# Nanobody edits against a fimbrial protein

The target is a fimbrial protein from Enterobacterales.

Target sequence: MSKVVMKINYYNLLSLFFTVMPLCSSAATSSATKLIPITATFVAPPCNVSFSDGSNTQEVNLGDITLGEKIHAPFSLKIECKYSRGSSINAGVVTGSLSVDDKRLIQMQDEMTGNVTPVYLSLKDSQSSAIEFNTISGADTGKPFCPGDSTRTCIITPVTTVRSGAGIVAGTKLTAAIIFTINNP

Starting nanobody, numbered sequentially: QVQLVESGGGLVQAGGSLRLSCAASGSSVRDYIMGWYRQAPGKQRELVAAIDPGGDTLYGDFVKGRFTISRGNAKNTVYLQMNSLSVEDTAVYYCAAYRYSGRRNPYEYWGQGTQVTVSS

All structures and binding effects here are predictions from computer-built interfaces, not measurements.

## The CDR loops

What follows from G54D/R103G, when binder G54 in CDR2 only grazes target T153, and binder R103 in CDR3 only grazes target T57 and E59?

Prediction: The modelled interface deteriorates sharply. The candidate cannot be placed reliably on the target, so no contacts show which edit is responsible.

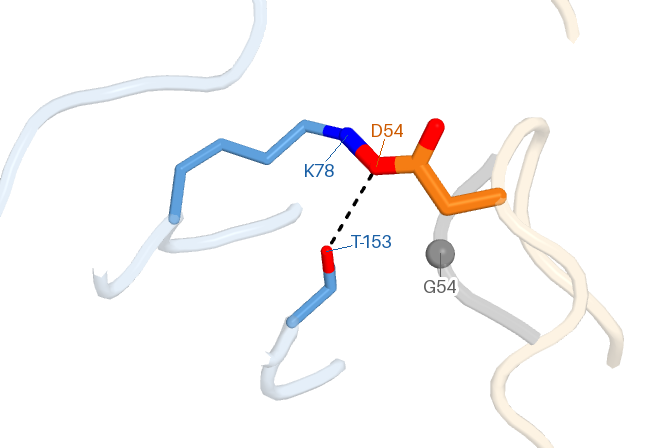
G54D near target K78 and T153, with the old side chain gray, the new one orange and target residues blue. Only one of the repeated predictions is pictured each time, with dashes for its possible hydrogen bonds; the discussion ignores those that don't recur across predictions.

Binder Y100 in CDR3 rests against target Q58, V60 and F75, while binder R103 is peripheral. How does Y100H/R103Y fare?

Prediction: The pair is predicted to be strongly deleterious. H100 bonds to the backbone of target P74 but loses target V60, and Y103 merely brushes target E59. Binder G102 also loses its hydrogen bond to target Q58. The smaller histidine may cover this partly hydrophobic patch less well, although the edits are not separated.

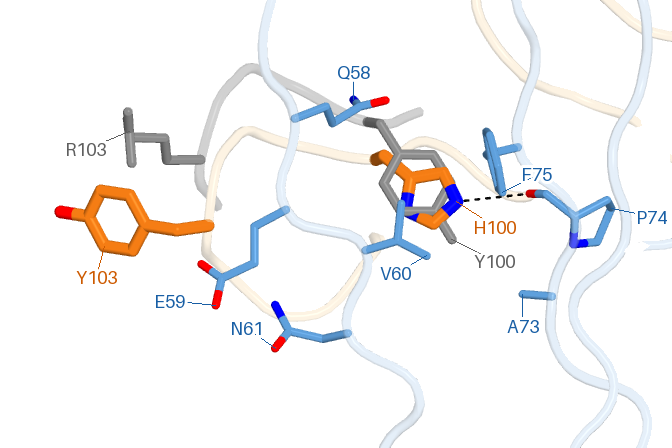
Y100H/R103Y with target Q58, E59, V60, P74 and F75.

The backbone of binder G102 hydrogen-bonds to target D53 and Q58, whereas binder T57 and R103 make only glancing contact. What does T57Y/G102L/R103N do?

Prediction: The modelled interaction gets weaker. L102 leans on target T57 and Q58 without those bonds, and the other two residues stay marginal. The bonds may need a backbone shape that glycine adopts more easily.

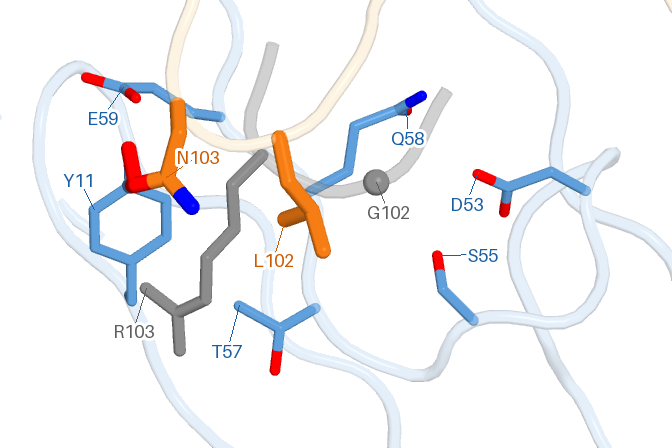
G102L/R103N with target D53, T57, Q58 and E59.

Binder I33 in CDR1 lies against target P74 and F75. Binder D56 in CDR2 contacts target T153, C154 and I155, hydrogen-bonding to target S126 and the I155 backbone. What is expected of I33L/D56A?

Prediction: It is predicted to destabilize the complex greatly. The nanobody shifts, L33 trades target F75 for I155, and A56 retains only target T153. Alanine's inability to form side-chain hydrogen bonds and leucine's different branching could both contribute.

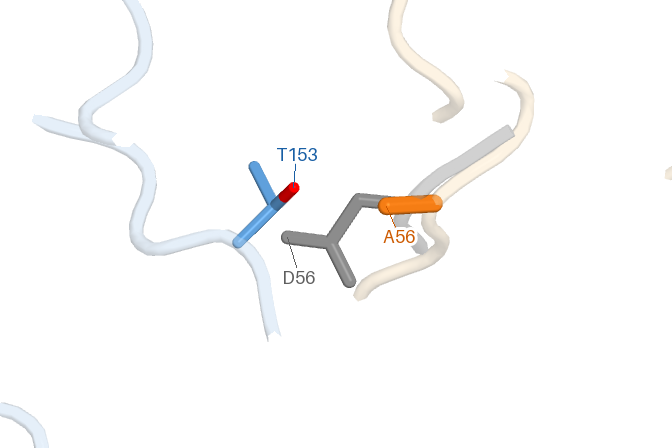
Overlay of D56A beside target T153.

Binder T57 in CDR2 skims target S126 and I155. What happens with T57F alone?

Prediction: The modelled interface deteriorates. The ring skims the same two residues, so the contacts do not explain the loss.

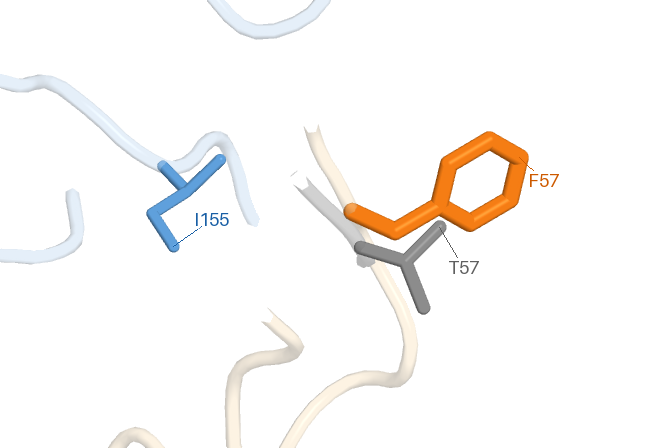
T57F beside target I155.

How does the complex respond to I33R/G102P, which replaces the binder side chain on target P74 and F75 and the glycine bonded to target D53 and Q58?

Prediction: The modelled interaction gets much weaker, and no dependable arrangement emerges. Arginine brings charge to a nonpolar patch, while proline restricts the backbone and removes its amide hydrogen. Either might be the cause.

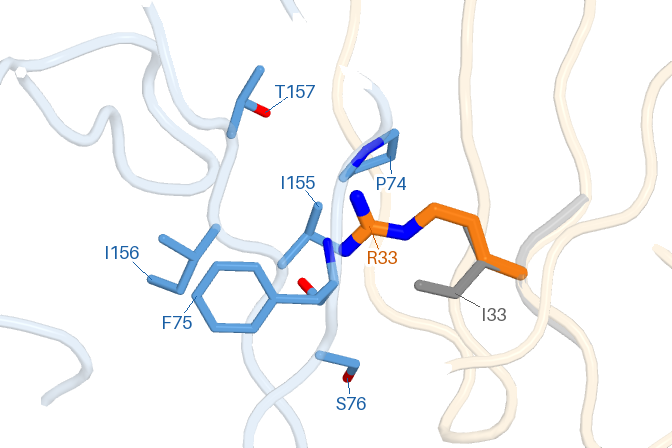
Overlay of I33R with target P74, F75, S76 and I155.

## CDR2 and the strand around target I155

Binder D56 lies along target T153 to I155, bonding to target S126 and the I155 backbone. What is the effect of D56S?

Prediction: The modelled interface improves, and this candidate replaces the start as the current lead. S56 gives up target S126 but keeps the backbone bond and its contacts with target C154 and I155. Binder L58 gains target D125 and I156, and binder L47 reaches target I71, although CDR3 loses some contacts. A smaller, uncharged side chain may let CDR2 settle more comfortably against the strand.

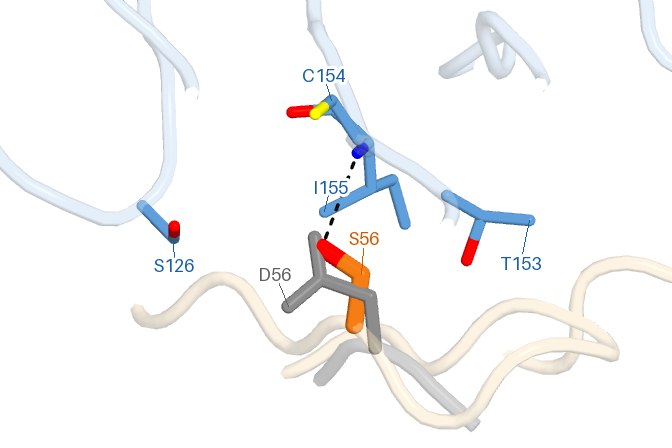
D56S with target S126, T153, C154 and I155.

Binder D52 hydrogen-bonds to target S76 and T153 and touches target I155. How does D52V compare with the current lead?

Prediction: This single edit is predicted to be severely deleterious, leaving the nanobody's placement uncertain. Valine's side chain cannot bond to the two target hydroxyls, which suggests that those bonds anchor CDR2.

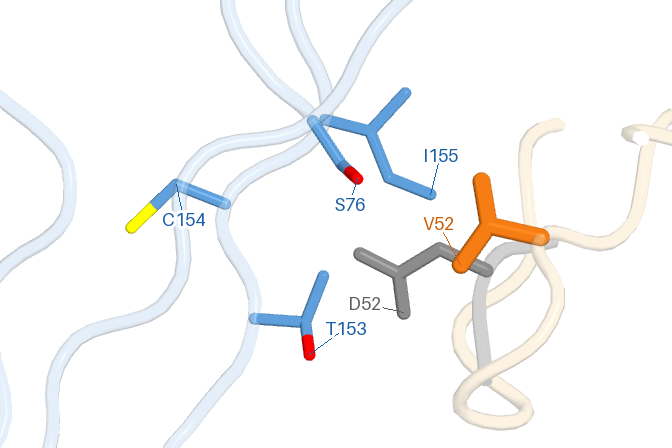
D52V with target S76, T153, C154 and I155.

Binder S56 bonds to the backbone of target I155, and binder Y98 in CDR3 covers target A73 and P74. What comes of S56N/Y98N?

Prediction: The modelled interface deteriorates badly, with no trustworthy geometry to inspect. Asparagine might fit poorly at position 56, supply too little nonpolar surface at 98, or both.

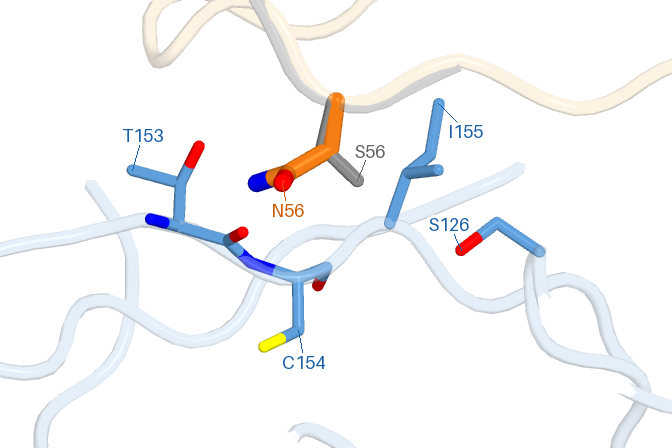
Overlay of S56N with target S126, T153, C154 and I155.

Binder A50 lightly touches target P74 and I155, binder G54 grazes target T153, and binder T57 skims target S126 and I155. What does A50W/G54Q/T57L bring?

Prediction: The combination is predicted to destabilize the complex severely, and no clear binding mode is found. All three residues grow, so crowding is plausible, but no single edit can be blamed.

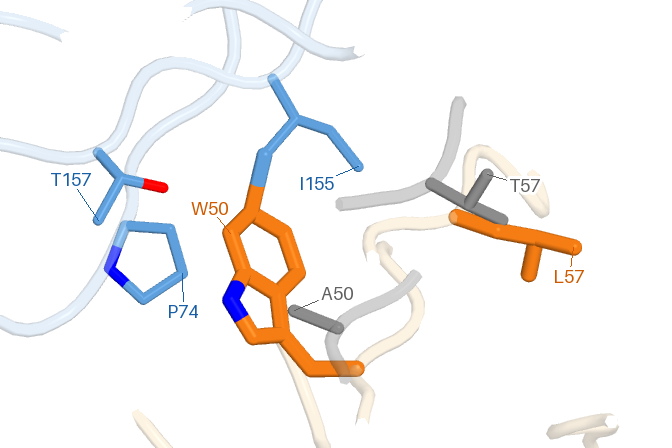
A50W/T57L with target P74, I155 and T157.

## CDR3 and its target partners

Binder T57 sits at the fringe of target S126 and I155, and binder Y98 rests on target A73 and P74. How does T57F/Y98I fare?

Prediction: The modelled interaction gets stronger, and both edits join D56S in the current lead. F57 remains peripheral, and I98 keeps only target P74. Elsewhere, binder I33 gains target I155, binder S56 bonds to the backbone of target T153, and binder Y100 regains target V60 while losing a bond to target P74. The gain may reflect this wider adjustment. T57F alone is unfavorable in the starting sequence, but neither edit is isolated in this background.

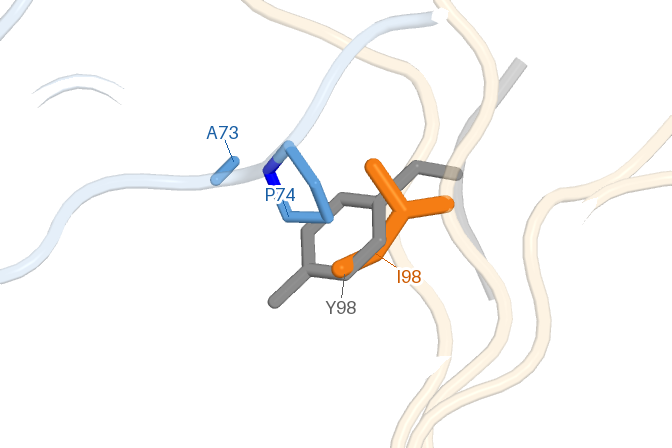
Y98I beside target A73 and P74.

In the current lead, the backbone of binder R103 hydrogen-bonds to target Q58. What does R103G do by itself?

Prediction: It is predicted to be deleterious. G103 only brushes target Q58 and E59, binder G102 loses its bond to target D53, and binder L47 leaves target I71. In this sequence context, extra flexibility may loosen the loop.

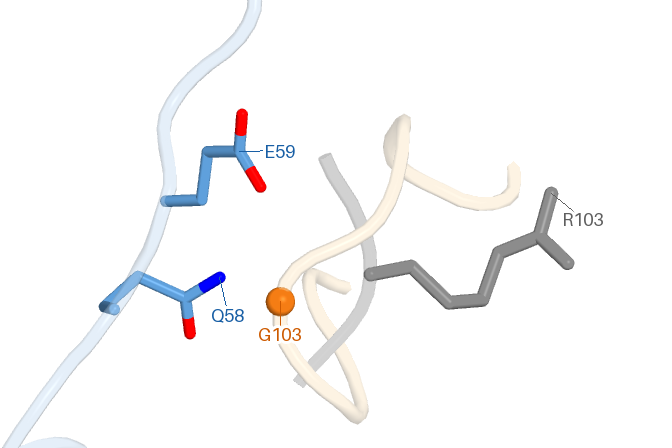
R103G beside target Q58 and E59.

Binder I98 touches target P74, binder R99 has no lasting target contact, and binder R103 bonds to target Q58. What follows from I98Y/R99Y/R103G?

Prediction: The candidate is predicted to stabilize the complex and becomes the current lead. Y98 again covers target A73 and P74, while Y99 finds no steady partner. The G103 backbone bonds to target D53, Q58 and the E59 backbone, and binder Y100 gains packing and a hydrogen bond at target P74. Since R103G alone is unfavorable, the residues at 98 and 99 may shape the loop so that glycine can approach the target.

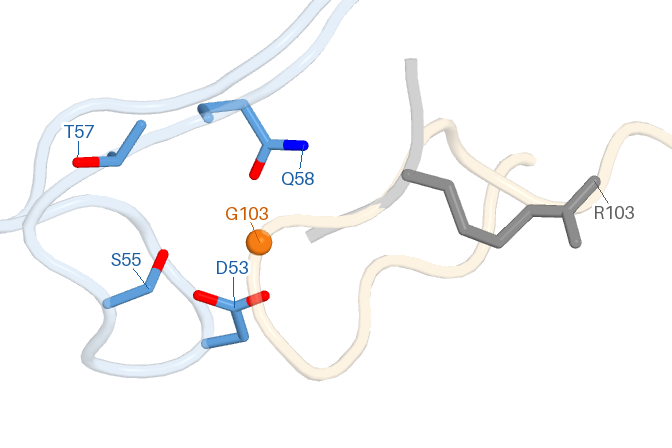
Overlay of R103G with target D53, S55, T57 and Q58.

## Polar and nonpolar contacts across the loops

Binder D52 bonds to target S76 and T153, and binder G103 to target D53, Q58 and E59. What is expected of D52Q/G103E?

Prediction: The modelled interaction gets far weaker, and the nanobody has no well-defined position. Glutamine may be too long for the aspartate's site, and glutamate may be repelled by target D53 and E59.

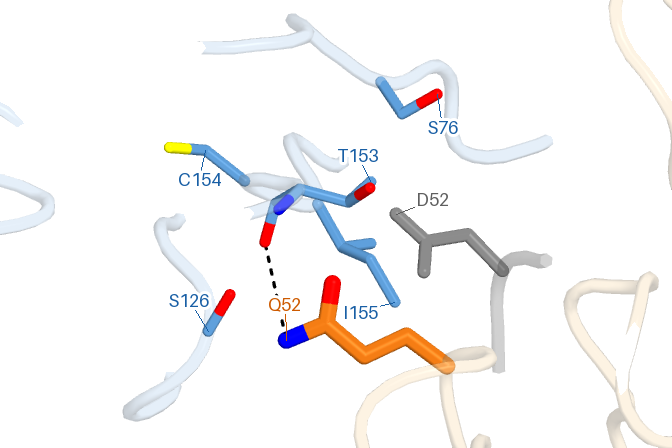
D52Q with target S76, S126, T153 and I155.

Binder I33 sits on target P74 and F75. What difference does I33T make?

Prediction: The modelled interface deteriorates. T33 keeps target P74 but loses F75, and binder Y100 no longer packs against target P74. Threonine shares isoleucine's branching but is probably too short and polar for this patch.

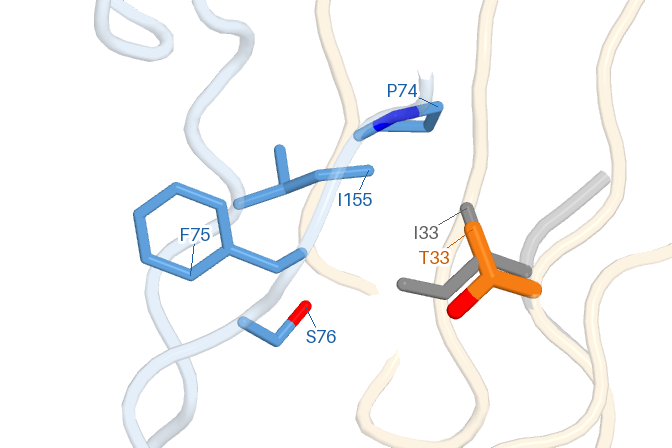
I33T with target P74, F75, S76 and I155.

With binder Y98 on target A73 and P74, and binder G103 bonded to target D53, Q58 and E59, how does Y98H/G103N fare?

Prediction: These edits are predicted to be highly deleterious. H98 retains only target A73, and N103 loses the backbone bonds, just grazing target T57 and E59. Both reduced ring coverage and a side chain in the closely fitted loop may matter.

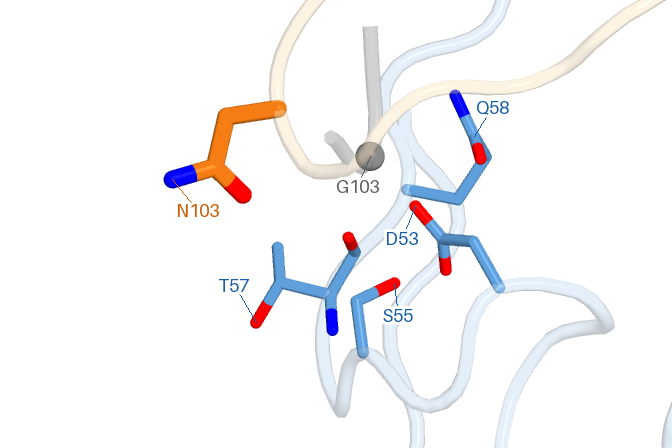
G103N with target D53, S55, T57 and Q58.

Binder L58 in CDR2 nestles against target K124 to S126 and I155 to T157. The backbones of binder G103 and R104 bond to target Q58, with G103 also reaching target D53 and E59. What does L58D/G103E/R104E do?

Prediction: It is predicted to destabilize the complex greatly. The nanobody moves, and D58 keeps only target I155. E103 bonds to target N61, E104 meets target Y11 and G63, and binder D52 loses target S76. Lost hydrophobic packing and added negative charge near acidic target residues are both plausible causes.

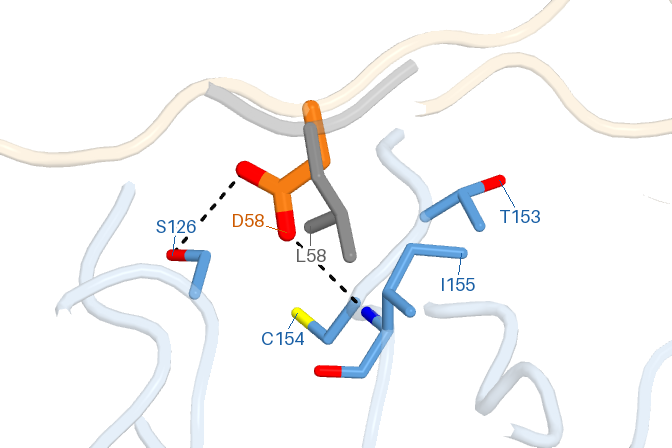
Overlay of L58D with target S126, T153, C154 and I155.

## The whole interface

The best design carries D56S/T57F/R99Y/R103G, and its modelled interaction is far stronger than that of the start.

Its sequence: QVQLVESGGGLVQAGGSLRLSCAASGSSVRDYIMGWYRQAPGKQRELVAAIDPGGSFLYGDFVKGRFTISRGNAKNTVYLQMNSLSVEDTAVYYCAAYYYSGGRNPYEYWGQGTQVTVSS

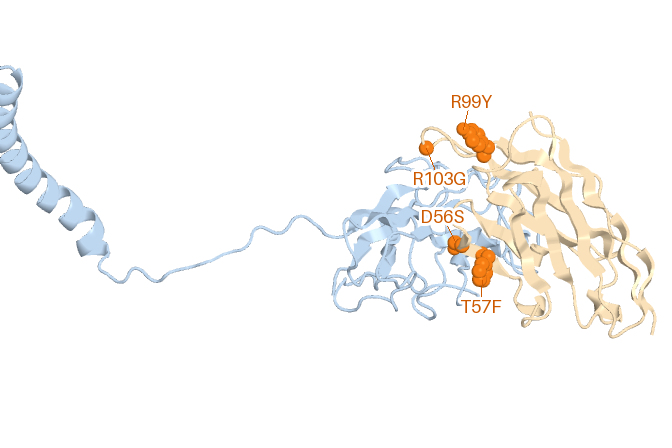
The final complex, with the target pale blue, the binder pale orange and side chains that differ from the start as orange spheres.

In CDR2, the predictions favor aspartate at 52 to bond with target S76 and T153, and a small hydrogen-bonding serine at 56 against the backbone of target T153 and I155. Leucine at 58 supplies broad packing. Target K124 is also held by the backbone of binder Y59 and a salt bridge from framework D61, though no edit tests these two.

Around target A73, P74 and F75, the predictions favor substantial nonpolar surface: isoleucine at binder 33, tyrosine at 100, and tyrosine at 98, where isoleucine is also tolerated. Along target D53, Q58 and E59, binder residues 101 to 104 bond through their backbone, with binder N105 meeting target N61. Glycines at 102 and 103 suit this stretch, although G103 is favored only alongside Y98 and Y99.

The predictions argue against replacing binder D52 or putting a polar residue at 33. Less certainly, because those edits come in combinations, they also disfavor added bulk at 50, 54 or 102 and acidic side chains at 58, 103 or 104.